# Nanobody mutations at a chorismate dehydratase surface

The site on chorismate dehydratase from Deferribacterales posed a mixed chemical problem: exposed aromatic rings and a proline lay among acidic side chains. A binder had to cover the nonpolar surface while accommodating charges that are costly to remove from water.

Target sequence: MLIIGEIEYANVYPIFYNLKKKNFEEFRFIKSYPSILNKALREGGIDISCCSSIEYVRNCGNYYILPDISISSLKEVKSVCLFSNYDIKYLKNKKIYLTEESGTSIVLLKIIFKKFYNVEINFSPNKDECEAFLYIGDKALYKYYNNEFKYIFDLGKIWYEATGLPFVYALWLVSKETYSKKRELIKKLYNELIKIKNDSKLNLSSLVEHYFFKGLTPYQIIDYWEIINYNLSKKHIEGLNLFYKYAYEIGEVKNICELDILNF

Starting nanobody (VHH) sequence: QLQLVESGGGLVQPGGSLRLSCEASGSIARFKFMAWYRQAPGKQRELVAWISTGGNAKYADSVKGRFTISRDNAKNTVYLQMNSLRPEDTAIYYCAAEERRRGPSYVHWGKGTPVTVSS

Predicted complex (target, then binder):
């Protein structure tokens, strides 16, 4: 039995929908919030999960990474955006509203301001005192397509314009202990994920008929699914290593470690 | 240039029914998805239901089991049958057709028809 953490984000729905409909008896899915799944993965309560990429580097030595698959953007991502009525250059010493849903997007925002714009910013959980608003996931998607702000800063687009590289938001992580015990089940999941990834864009018009996003139209969801990249190529790995380097340089992580990517 | 005109809204008591119609100025057969949205005062517009050309339909949880969307491509008309109406269903209801484009999709909106559910 392989216990798989499932995040209920739109960006990963094409993967999990197709995986679950195959009805593999050896796979069990546990749906939860990202922070709960990360804790369960560290504690052995689940065997594998698609985790925020910052989880890997903050737990150096604990995980293997599944090769060839990720949740990434090549350019824009739409689901990780800073919204404001002020351009970035006017946000110096202003307060930015943060959600608590993903540590990777927060670190990326800090890198963008510190490394790319050389601008100091502050954060607040209180929207009323903020001049800019970082939203991620389904809330960011809603606001992207129903925008009430003068500016939308897509963090994936900014990353690509500054670096020429893809940005890796999430990785499939398995604990090294779990892998030693469940190697054949992990290999089976990997092979199925690769098949699904390779076909993920072939039938989005049919897929969207099984999905409902109350704030977006079916074509807005299809357009979103088309920009999400599930690969982990050489360029993705280069981008991930650069992200970890910048995260270290701005003090967001204590150490940099080698990418322990499995070989099948 | 596609025009969508809603009708059938009005005042109704809780538990009552209304049938909304949306007549298009041209063929709706080319739109894979037709939809109804609603917007209550002071709230964001929300998707109520959509229907594909094949007749597959999806509903918001708040209206599931009470509302039925249908489309008649020959008459260029989309319907929303609303049963067991509640005060929280009070809103302006909009018909929509989404056109696929090279860039962002374009949504053709109707003018809206008001629905008030109150005693």
């Amino acid at each position: 039995m392989l216990i798989i953490g499932e995040i209920e984000y739109a960006n990963v729905y094409p993967i999990f929908y197709n995986l679950k409909k195959k009805n593999f008896e050896e796979f069990r899915f546990i749906k939860s919030y990202p922070s709960i799944l990360n804790k369960a993965l560290r504690e052995g309560g689940i065997d594998i999960s698609c985790c925020s990429s910052i989880e890997y580097v903050r737990n150096c030595g604990n995980y293997y990474i599944l090769p060839d698959i990720s949740i990434s953007s090549l350019k824009e991502v739409k689901s990780v955006c800073l919204f404001s009525n002020y351009d970035i250059k006017y946000l110096k010493n202003k307060k930015i509203y943060l959600t608590e849903e993903s540590g990777t997007s927060i670190v990326l925002l800090k890198i963008i301001f510190k490394k790319f714009y050389n601008v100091e910013i502050n954060f607040s959980p209180n929207k009323d005192e903020c001049e800019a608003f970082l939203y991620i996931g389904d809330k960011a998607l809603y606001k992207y397509y129903n925008n009430e702000f003068k500016y939308i800063f897509d963090l994936g687009k900014i990353w690509y314009e500054a670096t020429g590289l893809p940005f890796v938001y999430a990785l499939w992580l398995v604990s090294k202990e779990t892998y030693s015990k469940k190697r054949e089940l992990i290999k089976k999941l990997y092979n199925e994920l690769i098949k699904i990834k390779n076909d993920s864009k072939l039938n989005l018009s049919s897929l969207v008929e099984h999905y409902f996003f109350k704030g977006l139209t079916p074509y807005q969801i299809i357009d979103y699914w088309e920009i999400i990249n599930y690969n982990l190529s050489k360029k993705h790995i280069e981008g991930l290593n650069l992200f970890y380097k910048y995260a270290y340089e701005i003090g967001e992580v204590k150490n940099i470690c080698e990418l322990d990517i499995l070989n099948f | 240039q596609l025009q969508l005109v809603e009708s059938g809204g009005g005042l109704v008591q809780p538990g009552g029914s209304l049938r909304l119609s949306c007549e298009a100025s041209g063929s709706i057969a080319r739109f894979k998805f037709m939809a109804w949205y609603r917007q209550a005062p002071g709230k964001q517009r929300e998707l109520v239901a959509w229907i594909s050309t094949g007749g597959n339909a999806k509903y918001a949880d708040s209206v599931k089991g009470r509302f039925t969307i249908s489309r008649d491509n020959a008459k260029n008309t989309v319907y929303l049958q609303m049963n067991s109406l509640r005060p929280e269903d009070t809103a302006i209801y909009y018909c929509a057709a989404e056109e696929r484009r090279r860039g962002p999709s374009y949504v053709h909106w109707g003018k809206g028809t008001p629905v008030t559910v109150s005693s």

All structures and binding outcomes were computed, not measured. Residues were numbered sequentially along each chain, not by an antibody scheme. Each candidate was built on and compared with the incumbent, the best design up to that point.

## p.Asn56Phe

The predicted effect of p.Asn56Phe on binding was strongly negative. In CDR2, Asn56 had hydrogen-bonded to the backbone and side chain of target Glu209. The candidate could not be placed reliably, but a phenyl ring cannot supply such bonds, which may explain the loss.

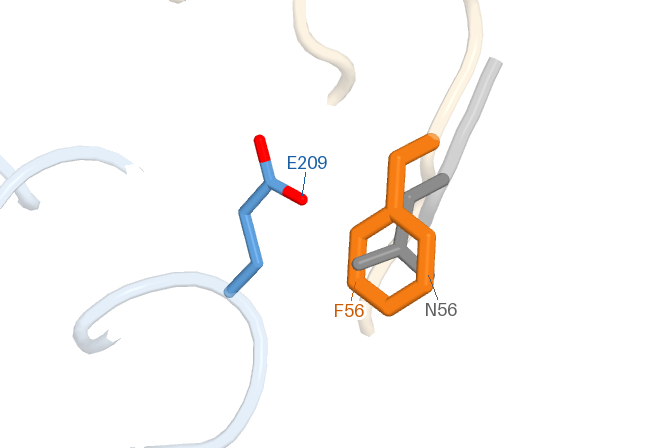
The p.Asn56Phe site, with the old side chain in gray, the new one in orange and target Glu209 in blue. Throughout, dashed lines are the polar contacts of just the one model drawn; the discussion ignores those that don't recur across predictions.

## p.Val107Phe

Introducing p.Val107Phe gave a decline in predicted binding. Val107 in CDR3 had only grazed target Thr217, whereas phenylalanine packed against it. Contacts shifted elsewhere, and lost hydrogen bonds from binder Arg45 to target Tyr142 and binder Glu98 to target Tyr219 may have outweighed that gain.

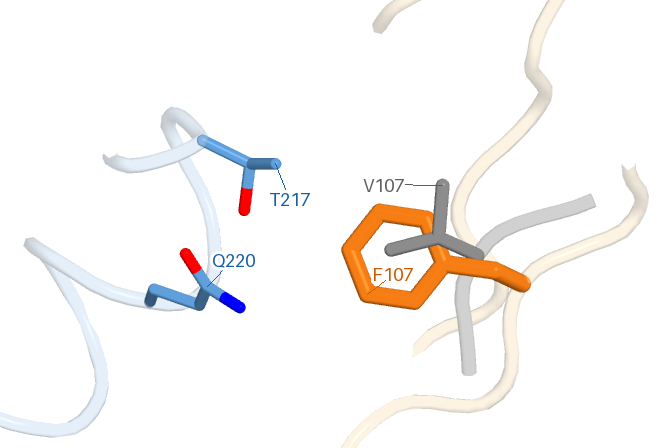
The p.Val107Phe site with target Thr217 and Gln220.

## p.Pro104Gly

For the p.Pro104Gly candidate, predicted affinity stayed level with the incumbent, which was retained. Pro104 in CDR3 had made no lasting contact, and glycine merely brushed target Asp223, suggesting a peripheral position.

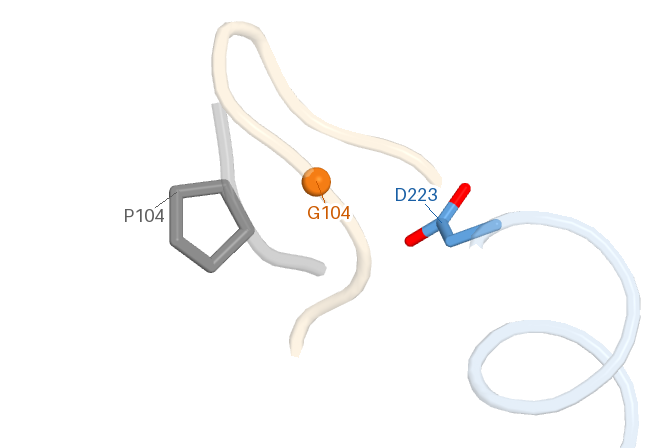
The p.Pro104Gly site with target Asp223.

## p.Phe33Ile

In essence, p.Phe33Ile left modelled binding unmoved, and it was not kept. Phe33 in CDR1 had covered target Val208, Glu209, Pro218 and Tyr219, whereas isoleucine reached only Pro218 and Tyr219. Binder Lys32 also lost its salt bridge, but new packing, including binder Tyr37 against target Thr217, perhaps compensated.

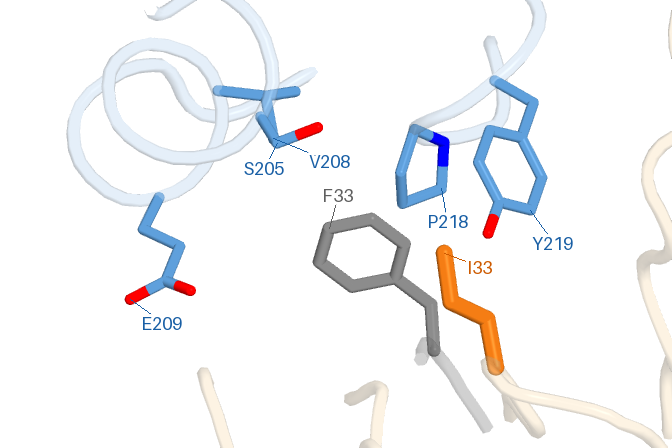
The p.Phe33Ile site with target Val208, Glu209, Pro218 and Tyr219.

## p.Phe33Trp

The p.Phe33Trp mutation appeared to impair predicted binding severely. No dependable complex emerged, so the cause remained uncertain. The larger indole may not have fitted where phenylalanine had lain against target Pro218 and Tyr219.

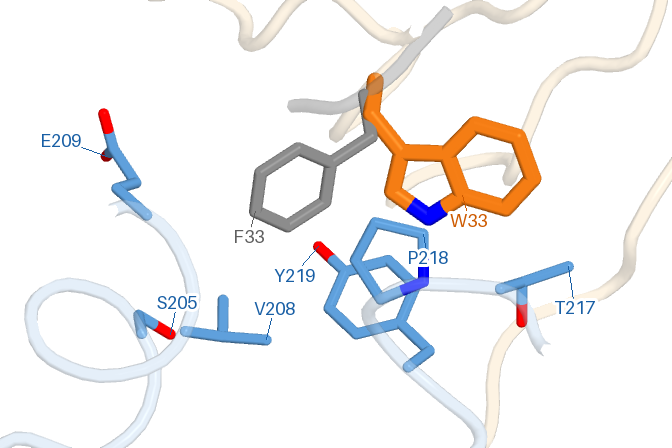
The p.Phe33Trp mutation overlaid on the incumbent's pose, with target Glu209, Pro218 and Tyr219.

## p.Trp50Glu

The computed effect of p.Trp50Glu on binding was strongly negative. Trp50 in CDR2 had rested against target Glu209, Phe212 and Pro218. The new contacts could not be established, but glutamate presumably gave up that broad packing and brought a like charge near Glu209.

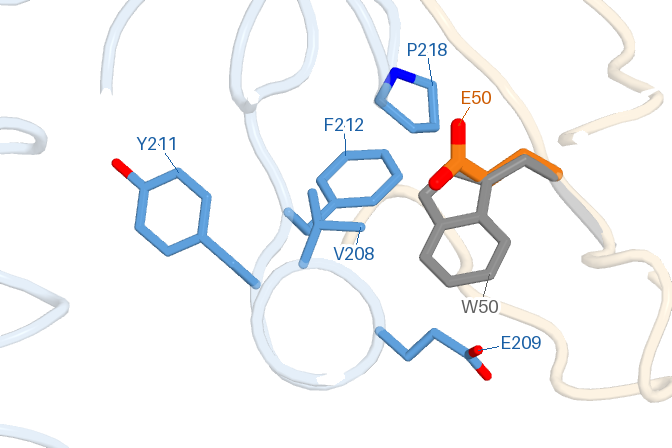
The p.Trp50Glu mutation overlaid on the incumbent's pose, with target Glu209, Phe212 and Pro218.

## p.Lys32Glu, p.Trp50Asn, p.Lys58Tyr and p.Arg100Glu

Introducing p.Lys32Glu, p.Trp50Asn, p.Lys58Tyr and p.Arg100Glu together produced a steep decline in predicted binding. Salt bridges had linked binder Lys32 to target Glu209 and binder Arg100 to target Asp223 and Glu226, while binder Trp50 and Lys58 had packed against target Phe212. Charge repulsion and lost packing were plausible causes, but the candidate's placement was unresolved and no mutation could be singled out.

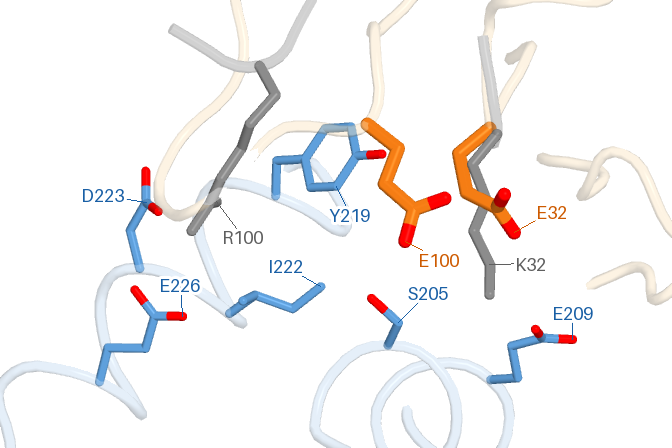
The p.Arg100Glu and p.Lys32Glu mutations overlaid on the incumbent's pose, with target Glu209, Asp223 and Glu226.

## p.Glu98Val

For the p.Glu98Val candidate, predicted affinity fell relative to the incumbent. Glu98 in CDR3 had hydrogen-bonded to target Thr217 and the Tyr219 backbone while packing against those residues. Valine kept only the packing, and its short, branched side chain apparently offered too little in exchange.

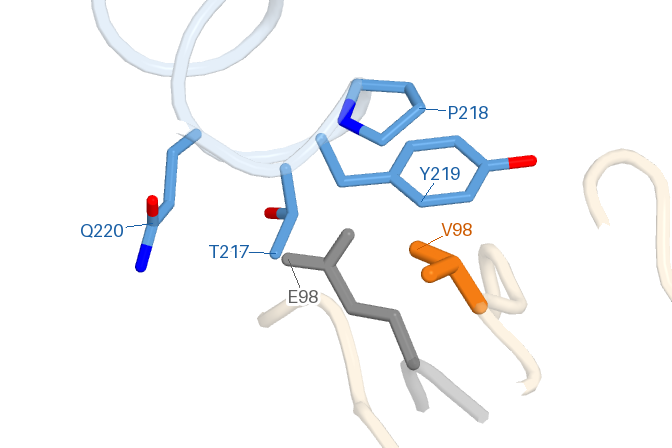
The p.Glu98Val site with target Thr217 and Tyr219.

## p.Gly54Arg, p.Lys58Gln, p.Pro104Leu and p.Val107Gln

Together, p.Gly54Arg, p.Lys58Gln, p.Pro104Leu and p.Val107Gln pushed modelled binding downward. Lys58 in CDR2 had lain against target His210 and Phe212; glutamine kept Phe212 but traded His210 for a hydrogen bond to the target's Glu209 backbone. The other new side chains made marginal contact at most, and binder Arg45 lost its bond to target Tyr142. Individual contributions could not be separated.

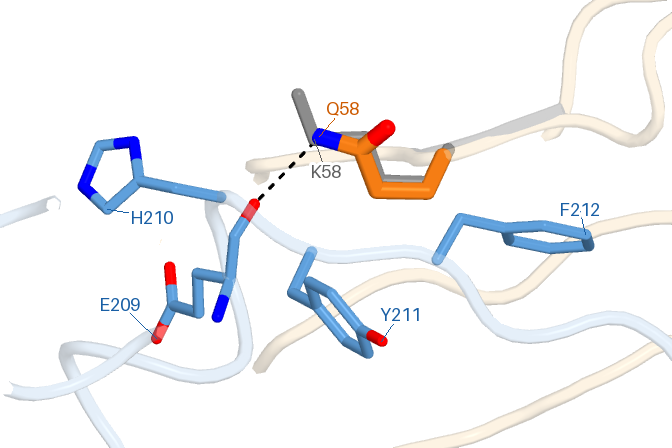
The p.Lys58Gln site with target Glu209, His210 and Phe212.

## p.Lys32Ser

The p.Lys32Ser mutation appeared to weaken predicted binding. This CDR1 position exchanged a salt bridge with target Glu209 for a hydrogen bond to target Tyr219. Binder Phe33 and Ser52 also lost contacts with Glu209, suggesting that the acid was left poorly partnered.

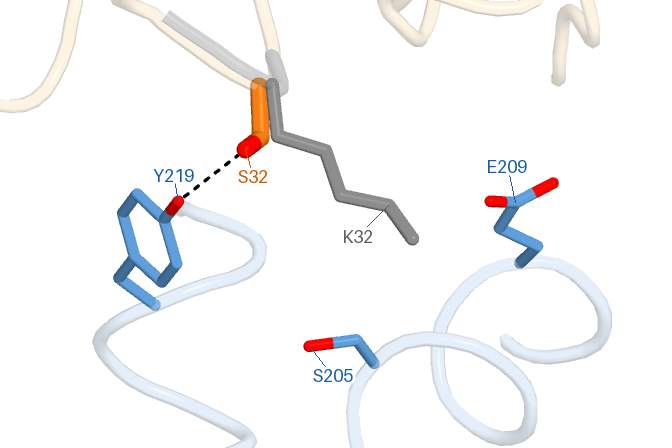
The p.Lys32Ser site with target Glu209 and Tyr219.

## p.Arg100Lys

The predicted effect of p.Arg100Lys on binding was neutral, and the starting design remained the incumbent. At this CDR3 position, lysine preserved packing against target Tyr219 and the salt bridge to target Asp223. The bridge to target Glu226 was lost and seemed dispensable.

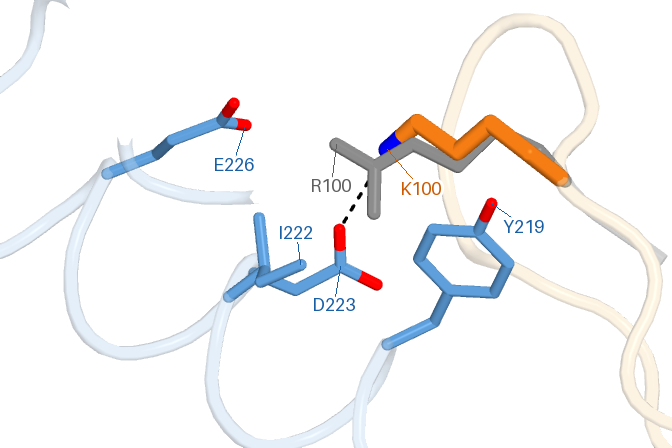
The p.Arg100Lys site with target Tyr219, Asp223 and Glu226.

## p.Lys32His, p.Phe33Tyr, p.Gly54Arg and p.Pro104Gly

Introducing p.Lys32His, p.Phe33Tyr, p.Gly54Arg and p.Pro104Gly brought an improvement in predicted binding, and this candidate became the incumbent. His32 gave up lysine's salt bridge to target Glu209 and only skimmed target Tyr219, while Tyr33 kept just the packing against target Pro218 and Tyr219. Arg54 found no steady partner, and Gly104 grazed target Asp223.

Binder Tyr37 gained packing against target Thr217, but binder Ser52 and Asn56 lost hydrogen bonds to the Glu209 side chain. These contacts did not explain the improvement, which could be credited only to the combination.

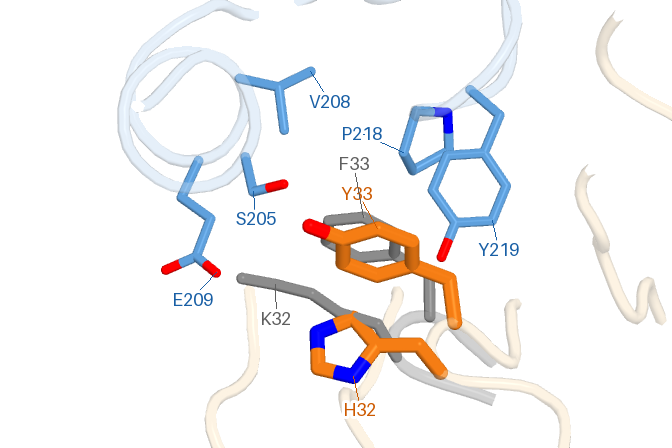
The p.Phe33Tyr and p.Lys32His sites with target Glu209, Pro218 and Tyr219.

## p.Glu98Leu

For the p.Glu98Leu candidate, predicted affinity rose sharply, making it the new incumbent. Leucine kept glutamate's packing against target Thr217 and Tyr219 without its hydrogen bonds. Binder Tyr37 and Arg45 lost some contacts, but binder His32 and Tyr33 now hydrogen-bonded to target Glu209.

Leucine may have removed the cost of burying a charge while filling the space better than the shorter valine. However, valine had been tried before His32 and Tyr33 were present, so the background could also have accounted for their opposite outcomes.

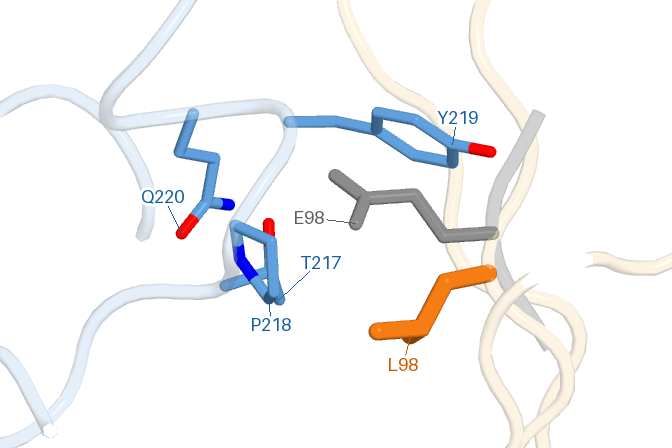
The p.Glu98Leu site with target Thr217, Tyr219 and Gln220.

## p.Tyr33Leu

In short, p.Tyr33Leu pushed modelled binding far downward, and it was not kept. Leucine retained packing against target Pro218 and Tyr219 but lost tyrosine's packing and hydrogen bond with target Glu209. Binder His32 also released Glu209, and binder Trp50 parted from target Phe212. Since isoleucine had been tolerated in the starting design, the loss probably reflected a Glu209 network that had come to depend on tyrosine.

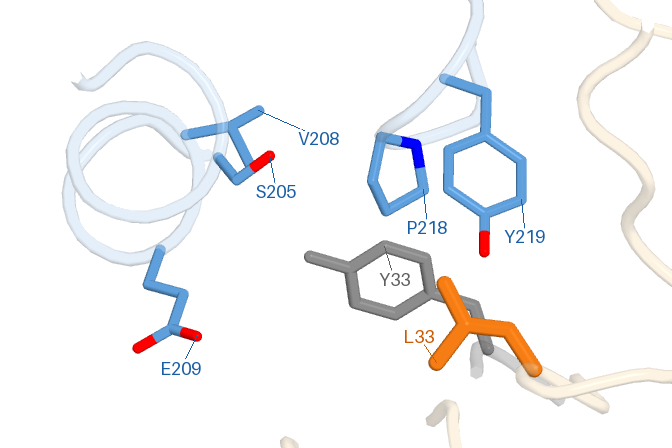
The p.Tyr33Leu site with target Glu209, Pro218 and Tyr219.

## Final design and target preferences

The best design carried p.Lys32His, p.Phe33Tyr, p.Gly54Arg, p.Glu98Leu and p.Pro104Gly. Its interface was modelled with confidence, and its predicted binding far exceeded that of the starting nanobody.

Final sequence: QLQLVESGGGLVQPGGSLRLSCEASGSIARFHYMAWYRQAPGKQRELVAWISTRGNAKYADSVKGRFTISRDNAKNTVYLQMNSLRPEDTAIYYCAALERRRGGSYVHWGKGTPVTVSS

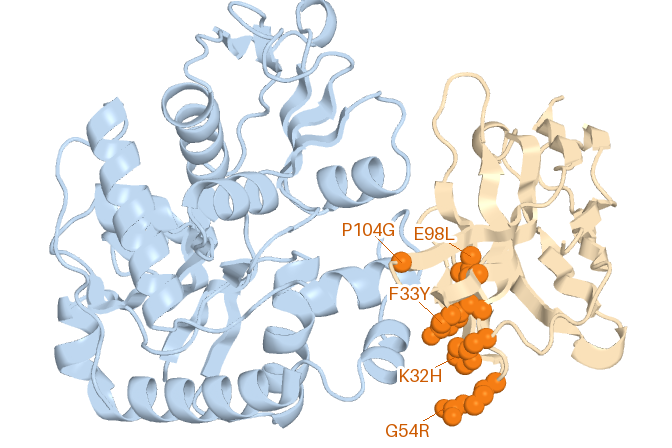
The final complex, with the target in pale blue, the binder in pale orange and the mutated side chains as orange spheres.

The predictions favored nonpolar cover for target Phe212 and the Thr217 to Tyr219 stretch, supplied by binder Tyr33, Trp50 and Leu98, with support from Lys58 and framework Leu47 and Ala60. They also favored hydrogen-bond donors for target Glu209, here binder His32, Tyr33 and Asn56, and arginine or lysine at binder position 100, facing target Asp223.

On the starting binder, they disfavored serine at position 32, tryptophan at 33, glutamate at 50, valine at 98 and phenylalanine at 56 or 107, as well as a combination that turned acids toward the target's acids. Once binder Tyr33 engaged target Glu209, they strongly preferred its hydroxyl-bearing ring to leucine.